# Varying a nanobody against an archaeal HIT domain-containing protein

The target was a HIT domain-containing protein from Archaea: MPEDCIFCKFVSGKIKVDFIYESDNFFAFADANPKVKGHTLIIPKKHFVNSMDFPDSLASELFEAIKAVAKIRLKEGFEGFNLVQNNFEAAGQKVMHTHFHILPRKKGDGFRLNGL

The starting binder was this nanobody, numbered sequentially along its chain: EVQLVESGGGLVQPGGSLRLSCAASGFTFSSYAMSWVRQAPGKGLEWIGSIETDGSTDYNPSLKSLVTISRDNSKNTLYLQMNSLRAEDTATYYCARIDDEGPLGIDFMAIWGQGTTVTVSS

Predicted structure:
């Protein structure tokens, strides 16, 4: 694991985070100070950079994790969610450890995705 | 390379004060919002507060009366002033750069320092 990767430190327990969901290959946790209420990150436990080196063999387990996190947030009273992943710096990726954003939404919550 | 280095931690008595520093290098410091986060032994991460590029601040309500975040863009340095320290303030303190990731317009703490340890003990 790269020593400078913050998400690898979360996975290894070098920095302890409270997880919302864990599977064999994935870890999900809430952002430390979310601007979107309930903003959750799903990360693989192994260090992959983005969709381009993420193994196809993990795709089914990834979608199980997405659904599990989404169900938790919907039970909390949210009415939908955005699933977003950015690939490479040009598309806005800032941490080079694969991560998927779950952004829980309610009708009328005032949040807008930039740039469309 | 982008780096954040915290300093100023150490042993302090209950009721004391401490000022932590975070030295930034490898990026245009004045262009980024910054944050402080701490982790007490055996506990999860606790957000302390954030400071925008214009110096405006937002704090964890539970800590607001005890902490002040400031920045000096000419020195590429972020500060955390802590007052009236208690044993429960014993923690590793991290500074982090806040990045807006892509078309989401959503801030998160993308780059972190290695941390500095504060121990509050008599």
């Amino acid at each position: 694991m790269p020593e400078d990767c913050i998400f690898c430190k979360f996975v290894s327990g070098k920095i302890k985070v409270d997880f919302i969901y864990e599977s064999d290959n994935f870890f999900a946790f809430a952002d430390a100070n979310p601007k979107v209420k309930g903003h959750t990150l799903i990360i693989p436990k192994k260090h992959f950079v983005n969709s381009m080196d993420f193994p196809d063999s993990l795709a089914s387990e990834l979608f199980e994790a997405i659904k599990a996190v989404a169900k938790i947030r919907l039970k909390e009273g949210f009415e939908g969610f955005n699933l977003v992943q950015n690939n490479f710096e040009a598309a806005g990726q800032k941490v080079m450890h694969t991560h998927f954003h779950i952004l829980p939404r309610k009708k009328g919550d005032g949040f807008r995705l930039n740039g469309l | 390379e982008v780096q954040l280095v915290e300093s100023g931690g150490g042993l302090v008595q209950p009721g004391g004060s401490l000022r932590l520093s975070c030295a930034a290098s490898g990026f245009t410091f004045s262009s980024y919002a910054m944050s402080w986060v701490r982790q007490a032994p055996g506990k999860g991460l606790e957000w302390i507060g954030s400071i925008e590029t214009d110096g405006s601040t937002d704090y964890n309500p539970s800590l607001k009366s005890l902490v002040t975040i400031s920045r000096d863009n000419s020195k590429n340095t972020l500060y955390l002033q802590m007052n009236s320290l208690r044993a429960e303030d014993t923690a590793t303190y991290y500074c982090a750069r806040i990045d807006d990731e892509g078309p989401l317009g959503i801030d998160f703490m993308a780059i972190w320092g290695q941390g500095t340890t504060v121990t509050v003990s008599s």

Every structure and binding outcome described here was computed, not measured.

## The CDR3 loop

The first design changed the binder's E to T at position 101 and G to L at position 105. With these mutations in place, predicted binding fell. In CDR3, E101 had hydrogen-bonded to the target's H99, H101 and K94 backbone, while G105 had only grazed target N114. The variant could not be placed reliably, perhaps because threonine lacks glutamate's reach and charge. The starting binder remained the reference, the best design so far.

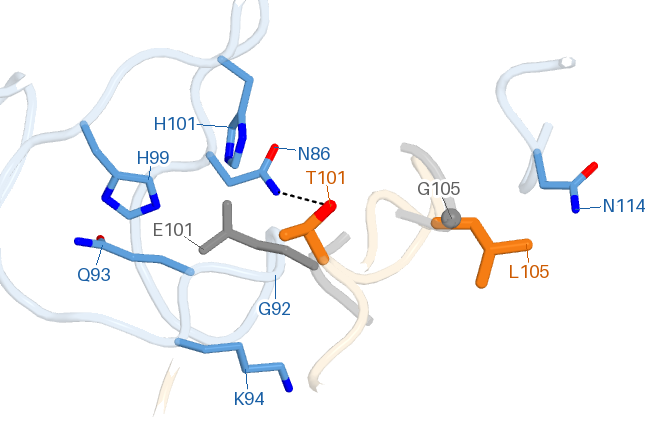
E to T at position 101 and G to L at position 105, with old side chains gray, new ones orange, and target residues, including K94, H99, H101 and N114, blue. In every panel, a dashed line is a polar contact in that particular model; some don't hold up in repeat predictions, and the text doesn't count them.

Changing I to S at position 106 and M to V at position 109 amounted to a predicted downgrade. I106 had rested against target L103, and M109 had brushed target A32 and N33. No dependable pose emerged. Small, polar serine may have given up a hydrophobic contact, although neither mutation was tested alone.

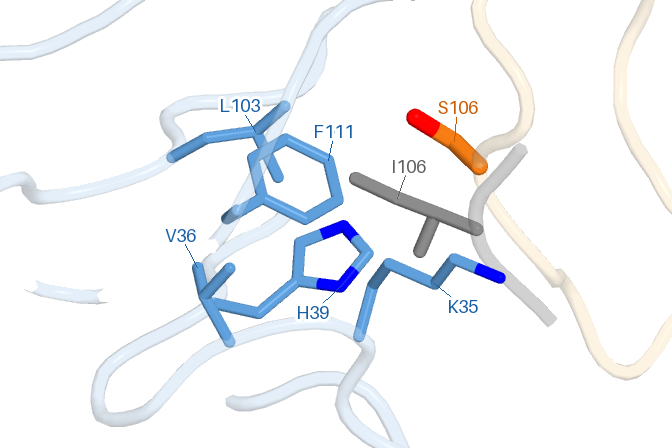
I to S at position 106, with target H39, L103 and F111.

With G to N at position 102 and L to E at position 104, the modelled complex seemed about as tightly bound. N102 stayed in light contact with target N86 and G92, and residue 104 traded target V84 for N114. The backbone of binder E101 lost its hydrogen bond to target N86 at no evident net cost. Neither mutation was kept.

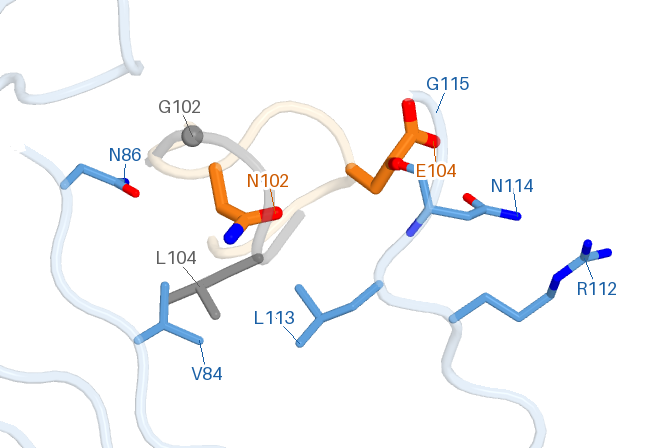
G to N at position 102 and L to E at position 104, with the old binder laid onto the new pose near target V84, N86 and N114.

As far as predicted binding went, G to D at position 102 with P to G at position 103 was neutral. D102 settled against target G92, while binder E101 lost contacts with target N86, Q93 and H99. This stretch of loop apparently tolerated a change in flexibility, but the reference stood.

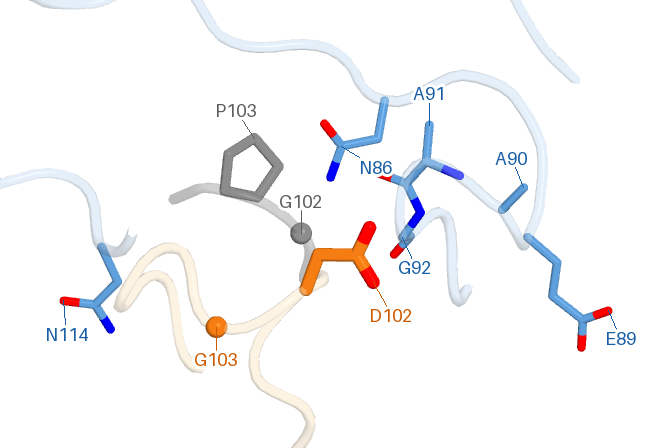
G to D at position 102 and P to G at position 103, with target N86, G92 and N114.

## Around the target's V84 and D31

In the model, L to F at position 104 and D to T at position 107 appeared to leave the nanobody far better at binding. F104 reached beyond target V84 to F111 and L113, a hydrophobic group suited to an aromatic ring. Residue 107 left target K35 and lay lightly against D31 and H39, where a neutral side chain plausibly fitted better than a second acid. Binder W47 and D58 now contacted K35. This design became the reference.

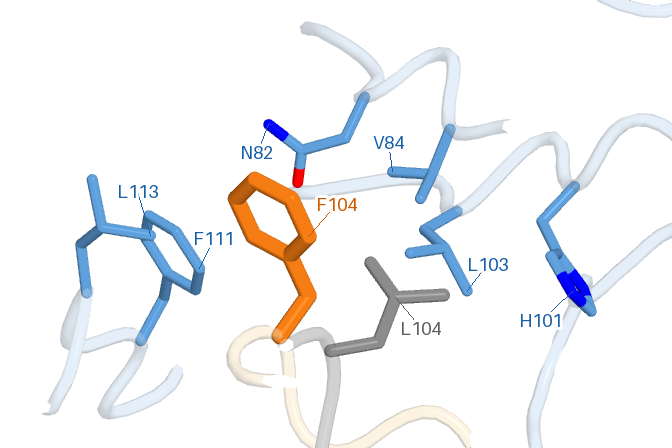
L to F at position 104, with target V84, F111 and L113.

With F to H at position 104 and T to E at position 107 in place, predicted binding fell sharply. There was no trustworthy pose to inspect. Histidine is more polar than the ring it replaced, and glutamate could have been repelled by target D31, so either may have contributed.

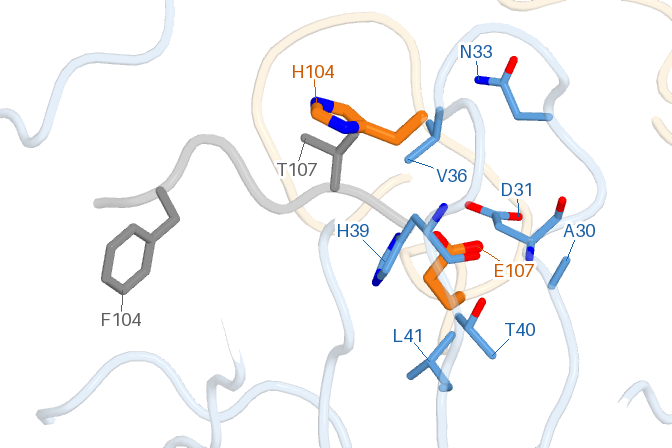
F to H at position 104 and T to E at position 107, with the variant laid onto the earlier pose near target D31, H39 and L41.

Changing D to G at position 54 and F to L at position 104 counted as neutral for predicted binding. Residue 54, in CDR2, made no lasting contact in either form. L104 covered the same target V84, F111 and L113 as phenylalanine, plus L103. The reference was retained, but the ring looked dispensable, suggesting that the earlier gain owed more to replacing D107.

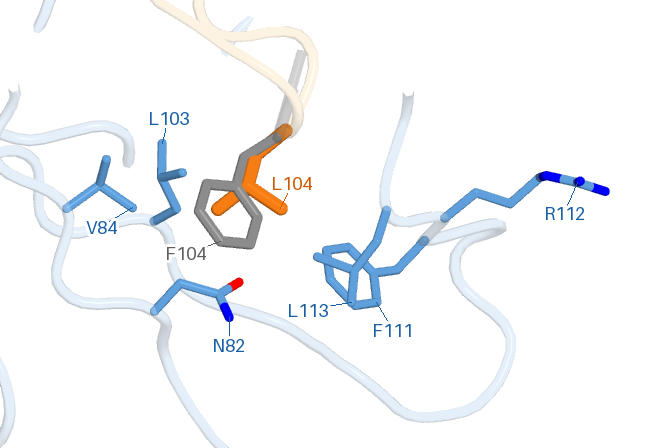
F to L at position 104, with target V84, L103, F111 and L113.

## The target's lysines and histidines

With D to F at position 99 and G to R at position 102, the modelled complex seemed more loosely bound. F99 kept the contact with target K94 and added V95, while R102 only skimmed the surface. Elsewhere, binder W47 lost target P34 and K35, and binder D58 no longer lay against K35. Those losses may have outweighed the local gain.

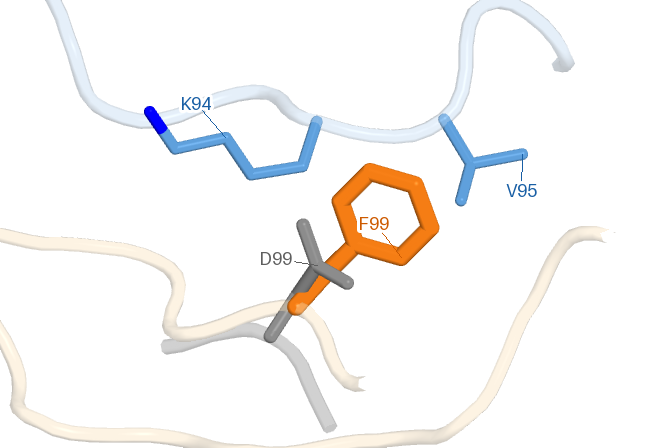
D to F at position 99, with target K94 and V95.

For predicted binding, E to N at position 101 with P to Q at position 103 was detrimental. Shorter, uncharged N101 held none of glutamate's contacts. The binder shifted, and Q103 hydrogen-bonded to target K35, against which binder W47 and D58 no longer rested. The new bond apparently could not replace the glutamate's network.

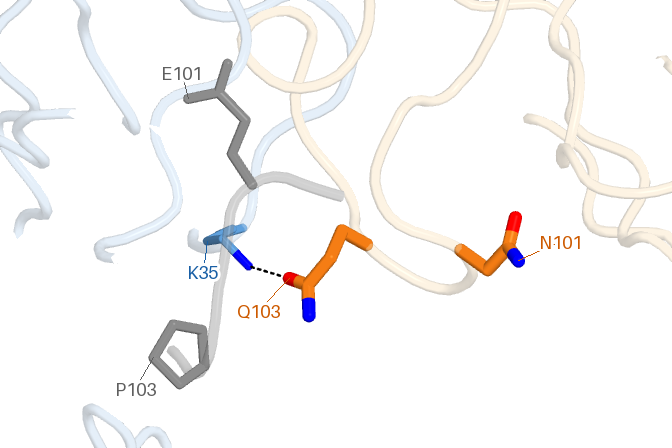
E to N at position 101 and P to Q at position 103, with the old binder laid onto the new pose near target K35.

In the model, D to W at position 58 and F to N at position 108 appeared to leave the nanobody much worse at binding. D58 had formed a salt bridge with target K35, and F108 had nestled against target L41, V95 and H101. The variant's placement was uncertain, but tryptophan cannot supply that charge, nor asparagine that nonpolar surface.

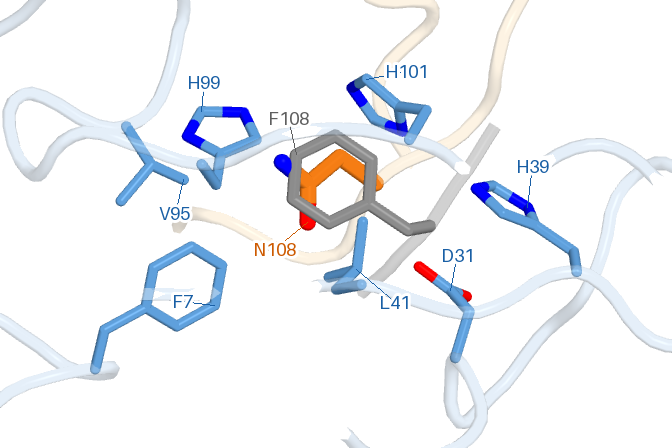
F to N at position 108, with target L41, V95 and H101.

With S to Y at position 50 and E to D at position 101 in place, predicted binding dropped steeply. D101 preserved the hydrogen bonds but lost close contact with target G92, Q93 and K94. Y50 brushed target N33 and K35, which serine had not engaged, and binder W47 and D58 lost K35, salt bridge included. Either the shorter acid or crowding by tyrosine could have been responsible.

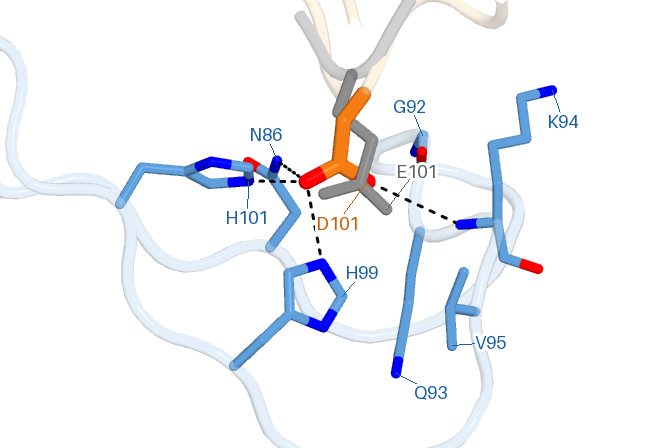
E to D at position 101, with target N86, K94, H99 and H101.

Changing T to L at position 107 and F to K at position 108 was a large predicted downgrade. In a shifted pose, L107 met target F29, D31 and L41, but K108 found no steady partner, and binder E101 lost hydrogen bonds to target N86 and H101. A charged lysine was probably ill suited to the largely nonpolar site that phenylalanine had filled.

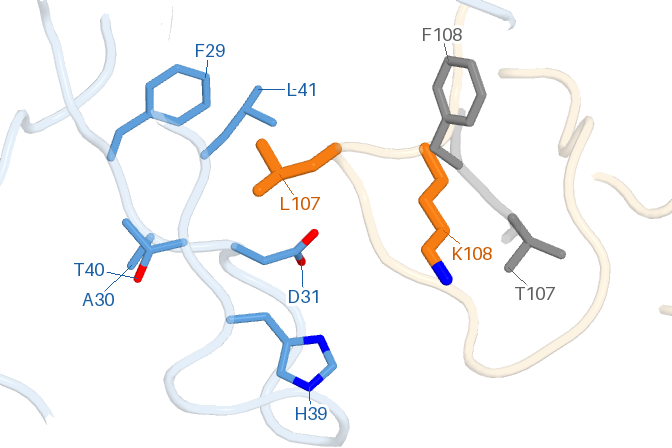
T to L at position 107 and F to K at position 108, with the old binder laid onto the new pose near target F29, D31 and L41.

With S to D at position 50 and E to G at position 101, the modelled complex seemed far more loosely bound. D50 gained a hydrogen bond to target N33 and a salt bridge to K35, although binder W47 and D58 lost contacts there. G101, having no side chain, merely grazed target G92. Losing the bonds to the target's histidines was the likelier cost.

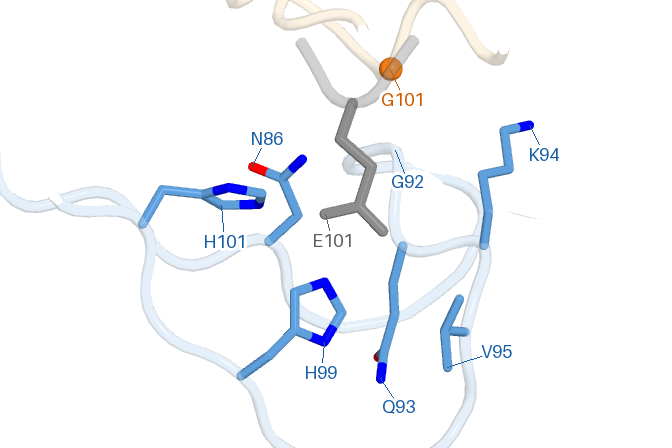
E to G at position 101, with target G92, K94, H99 and H101.

## The surfaces flanking the target's histidines

As far as predicted binding went, I to F at position 98 with I to Y at position 106 was detrimental. F98 gained a contact with target N33, while binder W47 lost K35. I106 had fitted against target V84, H101 and L103, whereas tyrosine kept only L103 and added F111. The site may prefer a compact, branched side chain.

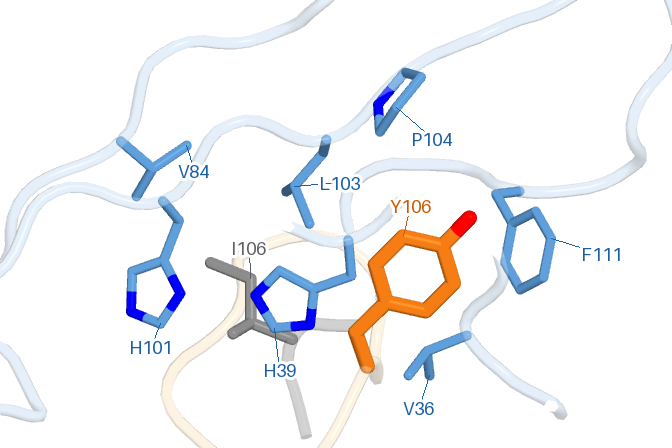
I to Y at position 106, with target V84, H101, L103 and F111.

In the model, E to Y at position 101 and P to L at position 103 appeared to leave the nanobody far worse at binding. No convincing arrangement of the complex was found. Since P103 had made only glancing contacts, the likelier cause was replacing the hydrogen-bonded carboxylate of E101 with a bulky ring.

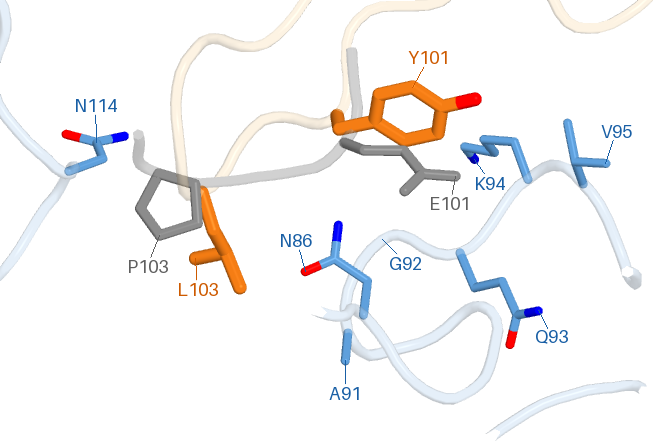
E to Y at position 101 and P to L at position 103, with target N86, G92, K94 and N114.

With F to L at both positions 104 and 108, predicted binding rose, and this design became the reference. L104 kept target V84 and L113 and exchanged F111 for N82 and L103. L108 sat lightly near target D31, V95, H99 and H101, where phenylalanine had made firmer contact. Leucine at 104 had looked neutral earlier, which pointed tentatively to position 108, but the contacts did not explain the gain.

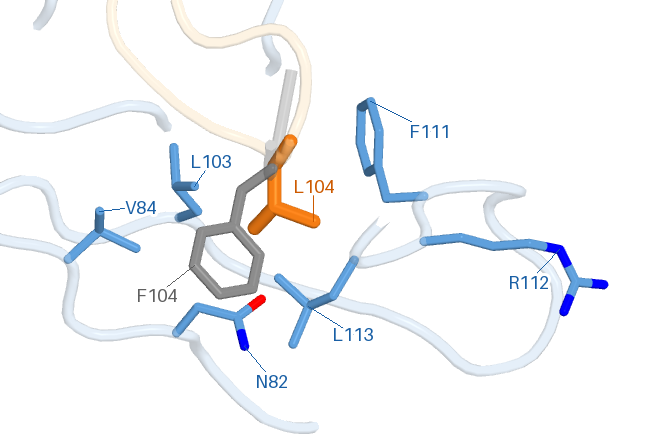
F to L at position 104, with target N82, V84, L103 and L113.

Changing P to Y at position 103 and T to L at position 107 was a predicted upgrade, and both were kept. Proline had only skimmed target R112 to N114. Tyrosine lay against target A91, G92 and K94 and hydrogen-bonded to K94 and the E89 backbone, a setting that suits a ring with a polar tip. L107 just brushed target H39, while binder L104 lost L113 and gained a backbone hydrogen bond to N114. The contacts favored tyrosine as the explanation, though it was not tested alone.

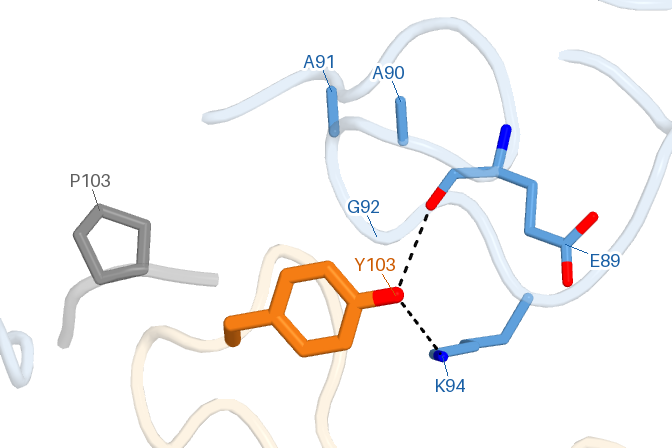
P to Y at position 103, with the old binder laid onto the new pose near target E89, A91, G92 and K94.

## The whole interface

That design was the best overall, predicted to bind far better than the start. It carried Y103, L107 and L108, with position 104 back at its original leucine: EVQLVESGGGLVQPGGSLRLSCAASGFTFSSYAMSWVRQAPGKGLEWIGSIETDGSTDYNPSLKSLVTISRDNSKNTLYLQMNSLRAEDTATYYCARIDDEGYLGILLMAIWGQGTTVTVSS

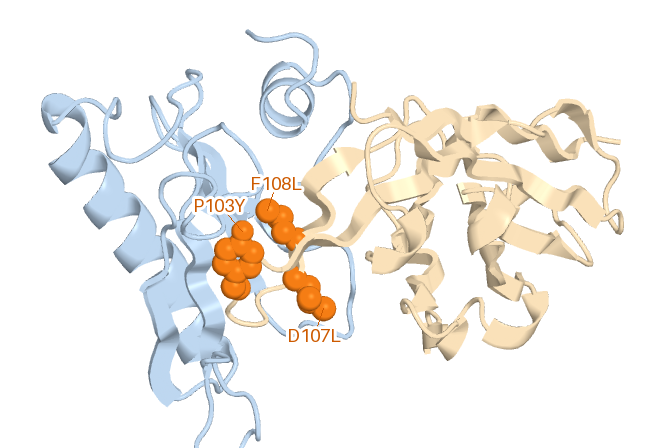
The final complex, with the target pale blue, the binder pale orange and side chains that differ from the start as orange spheres.

The predictions favored a CDR3 anchored by glutamate at position 101, hydrogen-bonded to the target's H99, H101 and K94 backbone. Every design that replaced it fared worse, even with aspartate, although each carried a second mutation. Around it, they favored tyrosine at 103, leucine or phenylalanine at 104, isoleucine at 106, an uncharged threonine or leucine at 107, and leucine at 108.

Outside the loop, binder W47 and D58 held target K35, and disturbing that arrangement repeatedly accompanied weaker predicted binding. Framework residues Q39, L45, Y94 and W112 covered the target's I6, F10, I15 and K16 but were never varied. With the caution that mutations came in pairs, the predictions argued against acids at 107, polar or charged residues at 108, serine or tyrosine at 106, and new contacts gained at the expense of the hold on the target's histidines or K35.